# Fitting a minibinder to an ArsR-type helix-turn-helix protein

A surface that mixes greasy and polar groups poses a double problem: a binder must cover the former without stranding the latter. This site, on an HTH arsR-type domain-containing protein from Campylobacterales, set valine, leucine, cysteine and tryptophan beside charged and amide side chains. All structures and outcomes here were in silico predictions, and nothing was measured.

Target sequence: MEKTKIQPKDYLRAISALNDETRVLILRFLQEYGESCVCDLELSLGMLQSRLSRHLKILMEAGYLEKERKGVWSHYYIAPQDWFREKALENIKMVDVKIPPQQKACPS

Starting binder, 80 residues: GLNYYRRVYKKMLEAMRERGASEKAITTFKILFRHMEDAYLESDDEAEKEAIEREMEKLFRSIARKHFGNDEIVEAFLAA

Backbone model:
Amino acid sequence: MEKTKIQPKDYLRAISALNDETRVLILRFLQEYGESCVCDLELSLGMLQSRLSRHLKILMEAGYLEKERKGVWSHYYIAPQDWFREKALENIKMVDVKIPPQQKACPS
Amino acid sequence: GLNYYRRVYKKMLEAMRERGASEKAITTFKILFRHMEDAYLESDDEAEKEAIEREMEKLFRSIARKHFGNDEIVEAFLAA
Repeated sequence: MEKTKIQPKDYLRAISALNDETRVLILRFLQEYGESCVCDLELSLGMLQSRLSRHLKILMEAGYLEKERKGVWSHYYIAPQDWFREKALENIKMVDVKIPPQQKACPS
Repeated sequence: GLNYYRRVYKKMLEAMRERGASEKAITTFKILFRHMEDAYLESDDEAEKEAIEREMEKLFRSIARKHFGNDEIVEAFLAA
């Protein structure tokens, strides 16, 4: 990714998305286990569906995640939109969080 | 429609509890059905809705085979 300047509103959106312990945990989970079905995320993280969906939307709109449909199942994965977000995700790896074991709910 | 599958879902949950299914199995079933329900409600495509219905039926049969020994009970629930 190219190292380009970031606009103020875009910077604030990107940083605000990271100002939440749950969203940091979601990012670290996806960094550890890779692309994950939303059902696996809900089961593994022990999070209410409405809370999880809200956090995933925030992370997508902030440019850290993308969603892909595989059959009827939504899968989420790390996909930084630019160099700033790529670097922010590298810094997130330094956060001392307990990543729960992955649990599989979605059919393969 | 969706209300038909919601009715079957509730009967499946009751049967799972009566049969002593684990809390993890019940939680997993709830999570899977709820996400398919949300996908159904968000879709404007009738072919996609039909595909989701087929996935709901597959889930019901999988649960029945695993926890009830066969999937014949699903036909009874679908007929009711």

The binder's helix 2 lay across the target's helical residues V38, C39, E42, L43 and Q49, while helix 3 reached the strand-and-loop region around R69 and V72. Each variant was compared with the parent sequence, the best design up to that point.

## Helix 2 and its flanks

The first variant combined I31R, L32A, M36F and E53Q. I31 had rested on the target's C39, E42 and L43, L32 on C39, W73 and A105, and M36 on V72 and W73; E53 had no stable partner. With these swapped in, the binder was predicted to be far weaker. No reliable pose emerged, perhaps because so much nonpolar contact was disturbed at once.

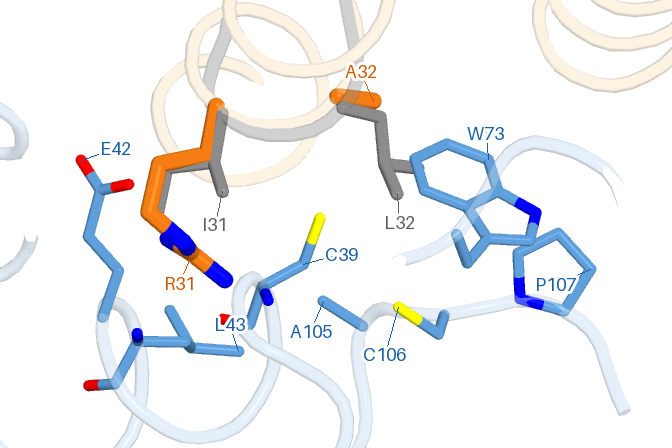
I31R and L32A overlaid on the earlier pose near C39, E42, L43 and W73, with old side chains gray, new ones orange and target residues blue. Here and below, any dashes link polar atoms that lie close in one sampled model; the discussion ignores those that don't recur across predictions.

Next came K24L, T27R, L32P and H35Y. K24 had grazed target Q103, T27 had grazed L43, and L32 lay as before. H35 touched V38, C39 and Q49 and hydrogen-bonded to E42. Predicted engagement intensified, and this became the parent sequence. L24 and R27 both leaned on L43, with R27 also bonding to the E42 backbone. P32 retained W73 and A105, and Y35 kept the histidine's partners. Better coverage of L43 may have helped, though no substitution was isolated.

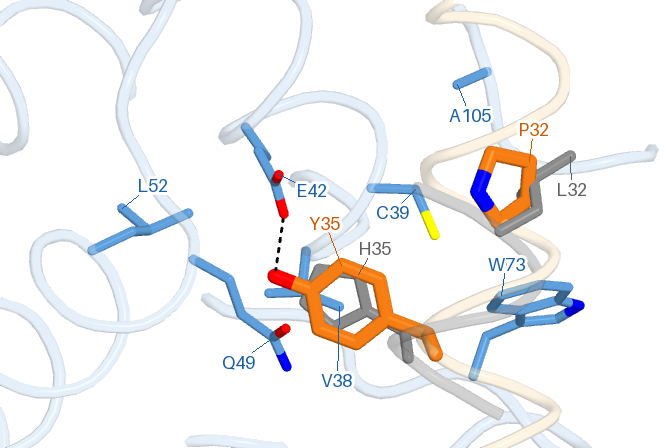
H35Y and L32P beside target V38, C39, E42, Q49, W73 and A105.

E55K reversed the charge of a helix 3 residue lying against target V72. In this binder, it reduced predicted binding. The lysine left V72 and only brushed S108, suggesting that glutamate better suited the edge of this loop.

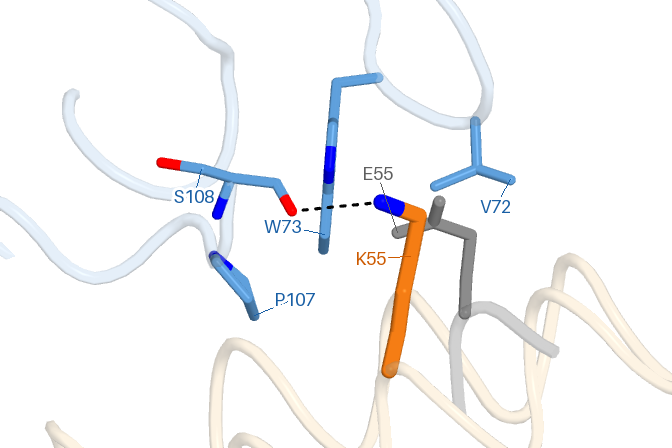
E55K with target V72, W73 and S108.

R27E replaced the arginine that met target L43 and the E42 backbone. The binder was predicted to bind much like the parent sequence, which was retained. E27 only skimmed L43, while binder R34 gained a hydrogen bond to target Q49. The arginine's contacts were apparently dispensable or compensated.

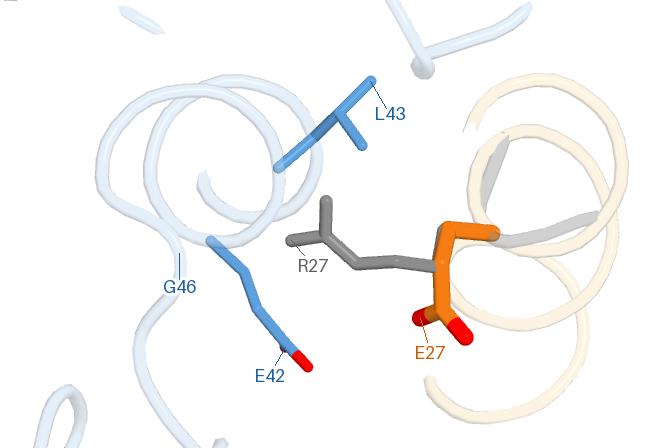
R27E near target E42, L43 and G46.

## Around the target's W73

D38N, A39M and H67N were made together. D38 had hydrogen-bonded to target Q49, and the other two had no lasting contact. Modelled engagement rose, and all three were carried forward. N38 kept the bond, N67 remained uninvolved, and M39 reached V72 and W73. Binder Y35 also met W73, E55 hydrogen-bonded to it, and L24 touched Q103. Methionine plausibly covered nonpolar surface beyond alanine's reach, but its share was not separated.

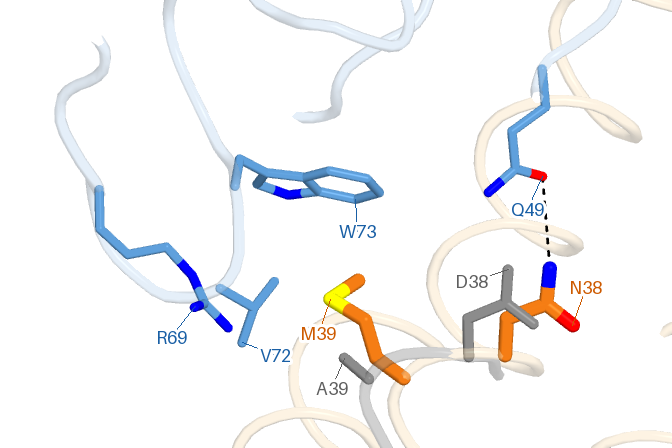
A39M and D38N with target Q49, V72 and W73.

M36L altered a residue resting on target W73, and the accompanying E75D one with no steady contact. The pair boosted predicted binding and joined the parent sequence. L36 still lay on W73 and D75 stayed unengaged, so the contacts did not explain the gain.

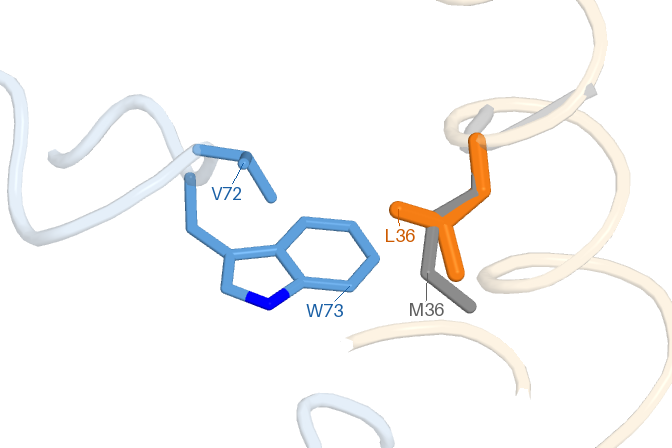
M36L beside target V72 and W73.

## Facing the target's helical patch

Y35F removed the hydroxyl from a ring that touched target V38, C39, E42 and Q49 and hydrogen-bonded to E42. This swap gave a weaker binder in the model. Phenylalanine kept the packing but lost the bond, implying that the polar tip mattered as well as the ring.

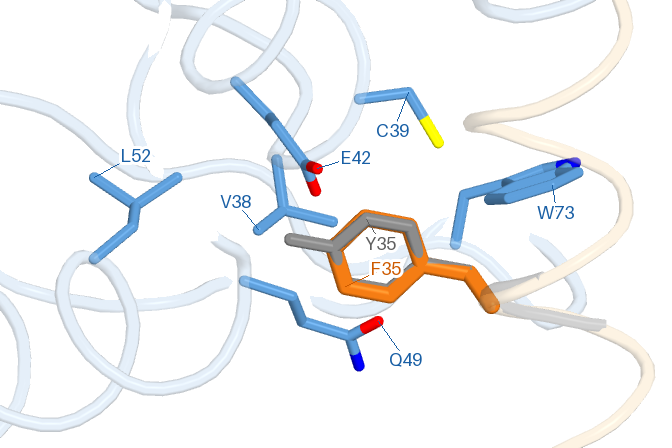
Y35F among target V38, C39, E42 and Q49.

T28Y and Y35H changed the threonine resting on target A105 along with that same tyrosine. Computed engagement waned sharply. Y28 touched L43 and A105 and bonded to Q103, while H35 bonded to E42 and Q49. Binder L24, however, lost L43 and Q103. The bulky Y28 may have displaced it, and the smaller H35 may have filled its site less well.

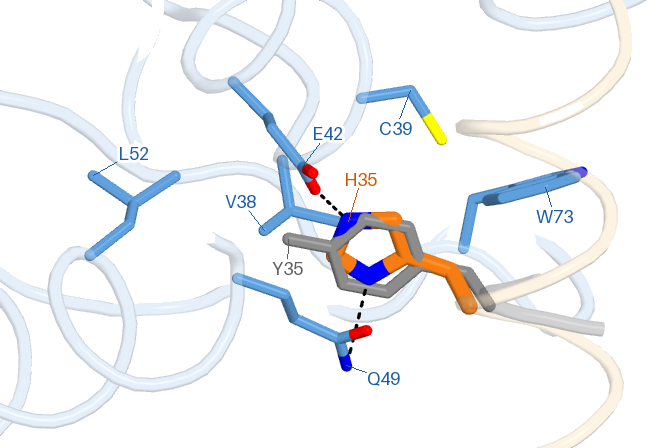
Y35H with target V38, C39, E42 and Q49.

L24Y enlarged the leucine lying against target L43 and Q103. It reduced predicted binding. Y24 kept both partners and added a hydrogen bond to Q103, but binder T28 came off A105. The ring possibly disturbed its neighbor's fit by more than an exposed bond could repay.

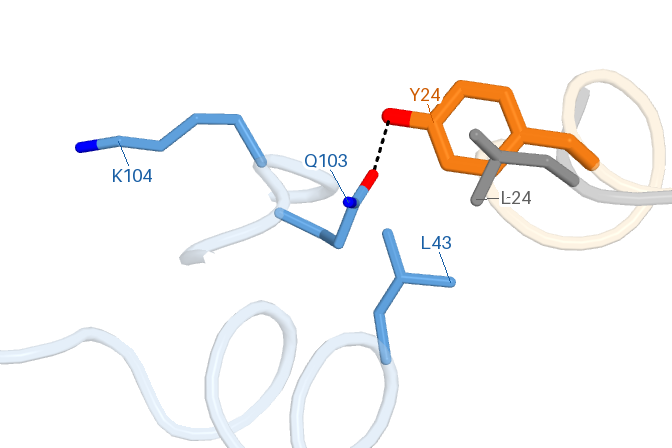
L24Y near target L43, Q103 and K104.

I31V and Y35H shortened the isoleucine spanning target C39, E42 and L43 and the tyrosine bonded to E42. With both swapped in, the binder was expected to be weaker. V31 no longer reached L43, and H35 again bonded to E42 and Q49. Either loss of bulk could have been responsible.

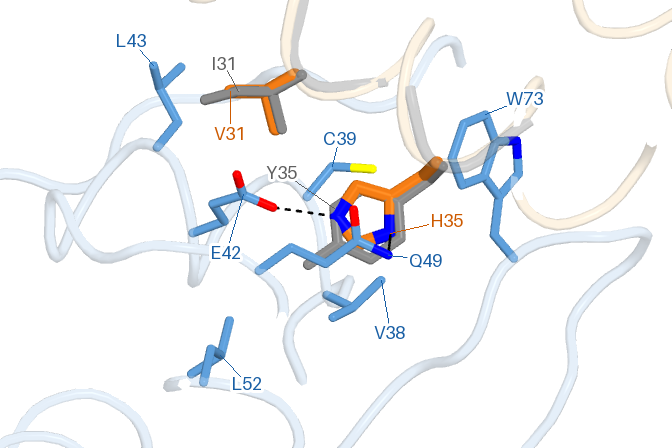
Y35H and I31V facing target V38, C39, E42, L43 and Q49.

T28I exchanged the hydroxyl-bearing residue on target A105 for a nonpolar one, also beta-branched. Predicted engagement intensified, and the substitution was kept. I28 itself only grazed L43, K104 and A105. Binder L24 loosened from L43 and Q103, and R34 lost its salt bridge to E42. Meanwhile, Y35 settled against target V72 and hydrogen-bonded to the backbone of V72 and S74. The benefit therefore seemed indirect, arising from a shift that let the tyrosine satisfy main-chain groups.

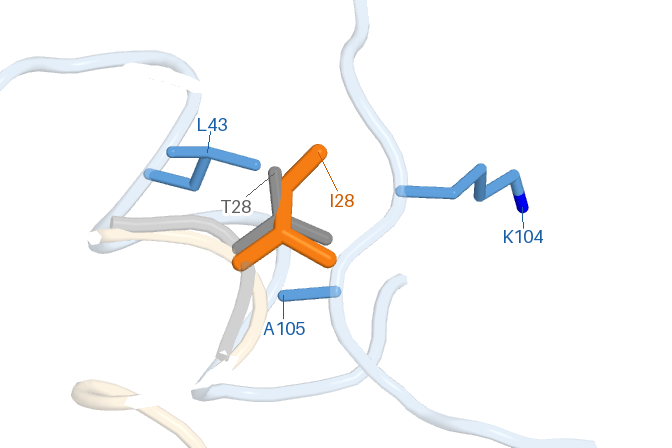
T28I beside target L43, K104 and A105.

## The V72 loop and the adjoining helix

L24V, R34M and M39F came together. L24 had been lightly touching target L43 and Q103, R34 skimmed Q49, and M39 lay on V72. In this binder, the set greatly reduced predicted binding. V24 only brushed Q103, M34 had no stable partner, and F39 sat on W73 instead of V72. Binder Y35 lost V72 and W73 and returned to E42. The rigid F39 ring may have crowded it out, although the other substitutions could have contributed.

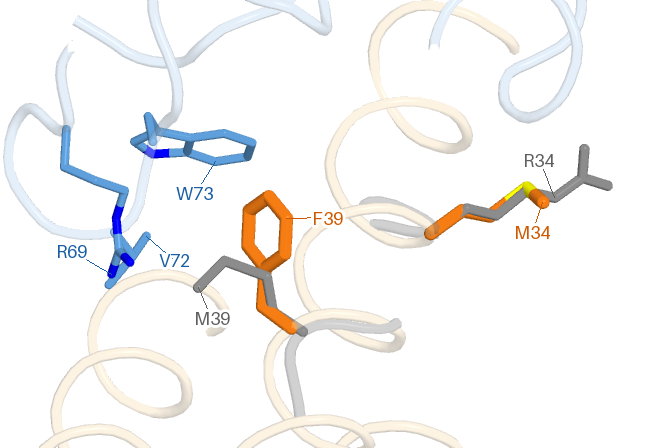
M39F and R34M with target R69, V72 and W73.

M39L and A51M changed the methionine on target V72 and an alanine that just reached it. Predicted binding ended up about the same, so the parent sequence stood. Both new side chains touched V72, suggesting that either leucine or methionine could cover it and that the extra bulk at 51 added little.

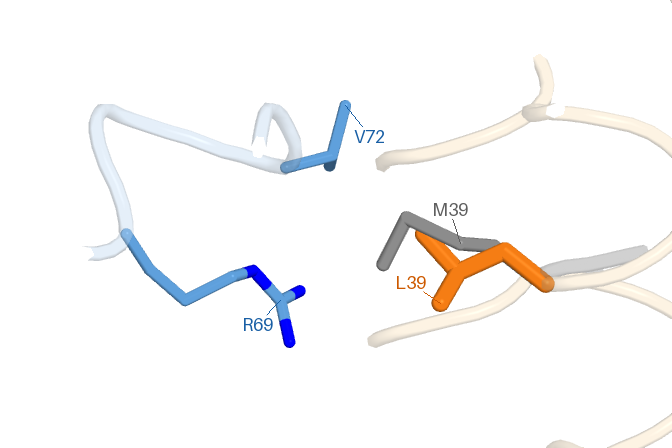
M39L near target R69 and V72.

I31H, Y35M and E48Q followed. I31 spanned target C39, E42 and L43, and E48 formed a salt bridge with R69. Y35 sat among V38, C39, V72 and W73, bonding to V72 and S74. Modelled engagement fell steeply. H31 bonded to E42 but abandoned C39 and L43, M35 lost the tyrosine's hydrogen bonds, and Q48 let go of R69. Any of these losses could have been costly.

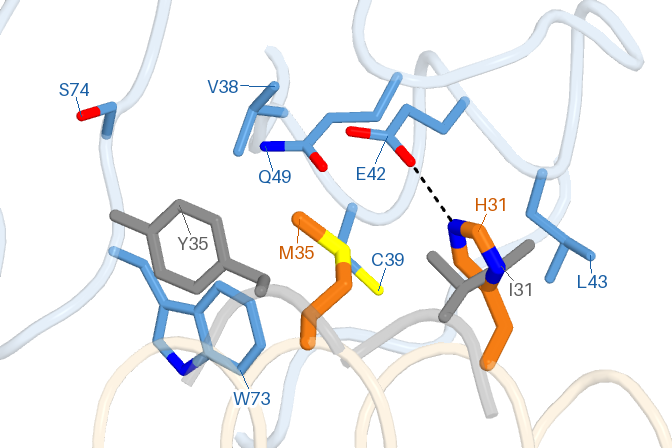
Y35M and I31H with target C39, E42, L43, W73 and S74.

R27E was paired with I31F. R27 by then only grazed target E42, L43 and G46, while I31 held its usual partners. The pair greatly reduced predicted binding. E27 lay on L43, and F31 touched E42 and L43 but missed C39. Since R27E had been tolerated in an earlier parent sequence, a poorly fitting phenylalanine was the likelier cause.

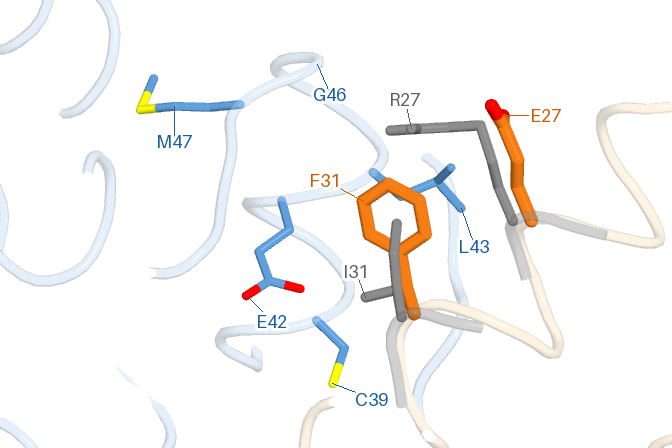
I31F and R27E near target C39, E42, L43 and G46.

E55K was tried again, with the glutamate now both touching target V72 and hydrogen-bonding to W73. The swap left a far weaker binder in the prediction. K55 kept V72 but lost the bond, as expected of a side chain that cannot accept one. Binder Y35 also slipped off V72, and P32 off A105. Glutamate probably helped hold this arrangement together.

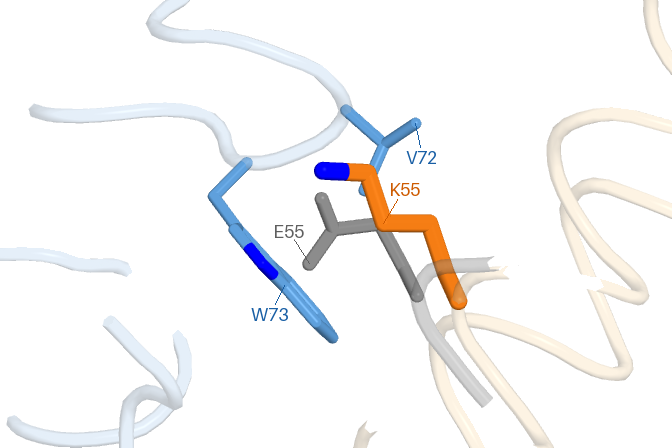
E55K beside target V72 and W73.

R27K, I31N and Y35T replaced the arginine grazing target E42, L43 and G46, the isoleucine spanning C39, E42 and L43, and the tyrosine bonded to V72 and S74. Computed engagement waned severely. K27 skimmed L43, N31 retained only E42, and T35 touched C39 and W73 while bonding to Q49. The smaller polar residues likely left nonpolar surface uncovered, and threonine's hydroxyl seemed unable to reach the tyrosine's partners.

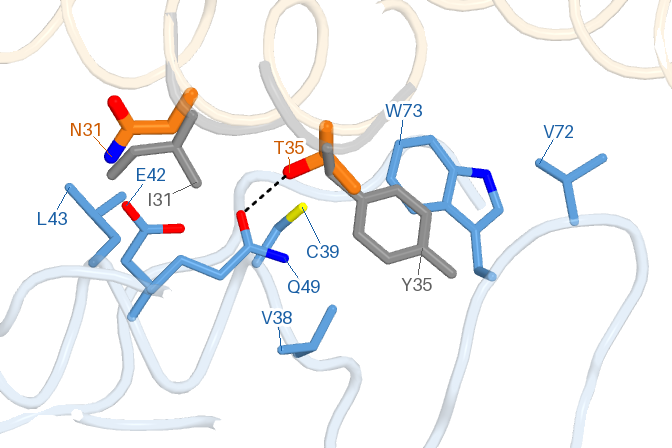
Y35T and I31N among target C39, E42, L43, Q49 and W73.

## What the target asked of a binder

The best design was the T28I variant, which also carried K24L, T27R, L32P, H35Y, M36L, D38N, A39M, H67N and E75D. It was predicted to bind far better than the start, with a confidently modelled interface.

Final sequence: GLNYYRRVYKKMLEAMRERGASELAIRIFKIPFRYLENMYLESDDEAEKEAIEREMEKLFRSIARKNFGNDEIVDAFLAA

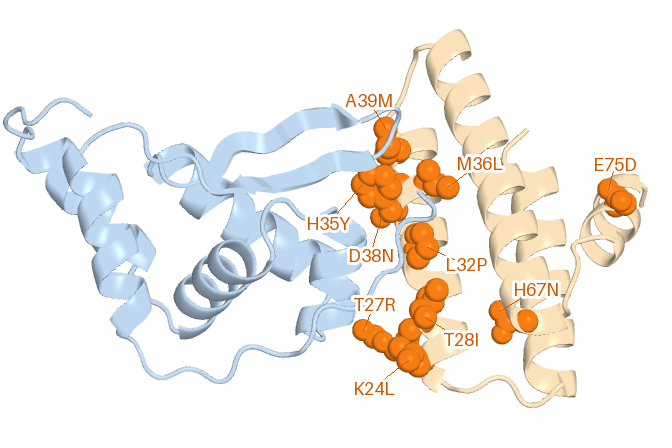
The whole final complex, with the target pale blue, the binder pale orange and side chains that differ from the start as orange spheres.

The predictions favored a largely nonpolar face on helix 2. Binder I31 covered target C39, E42 and L43, P32 met W73 and A105, L36 lay on W73, and methionine or leucine at 39 covered V72. At the center they favored tyrosine at 35, with its ring among V38, C39, V72 and W73 and its hydroxyl bonded to V72 and S74. Isoleucine at 28 appeared to support that placement. Helix 3 supplied acidic partners, E55 for target W73 and E48 for R69, though E48 was never tested alone.

The predictions disfavored lysine at 55, phenylalanine at 35 and tyrosine at 24. They also disfavored every combination that replaced I31 or Y35, or put an aromatic ring at 28 or 39. New hydrogen bonds did not rescue variants that gave up nonpolar fit.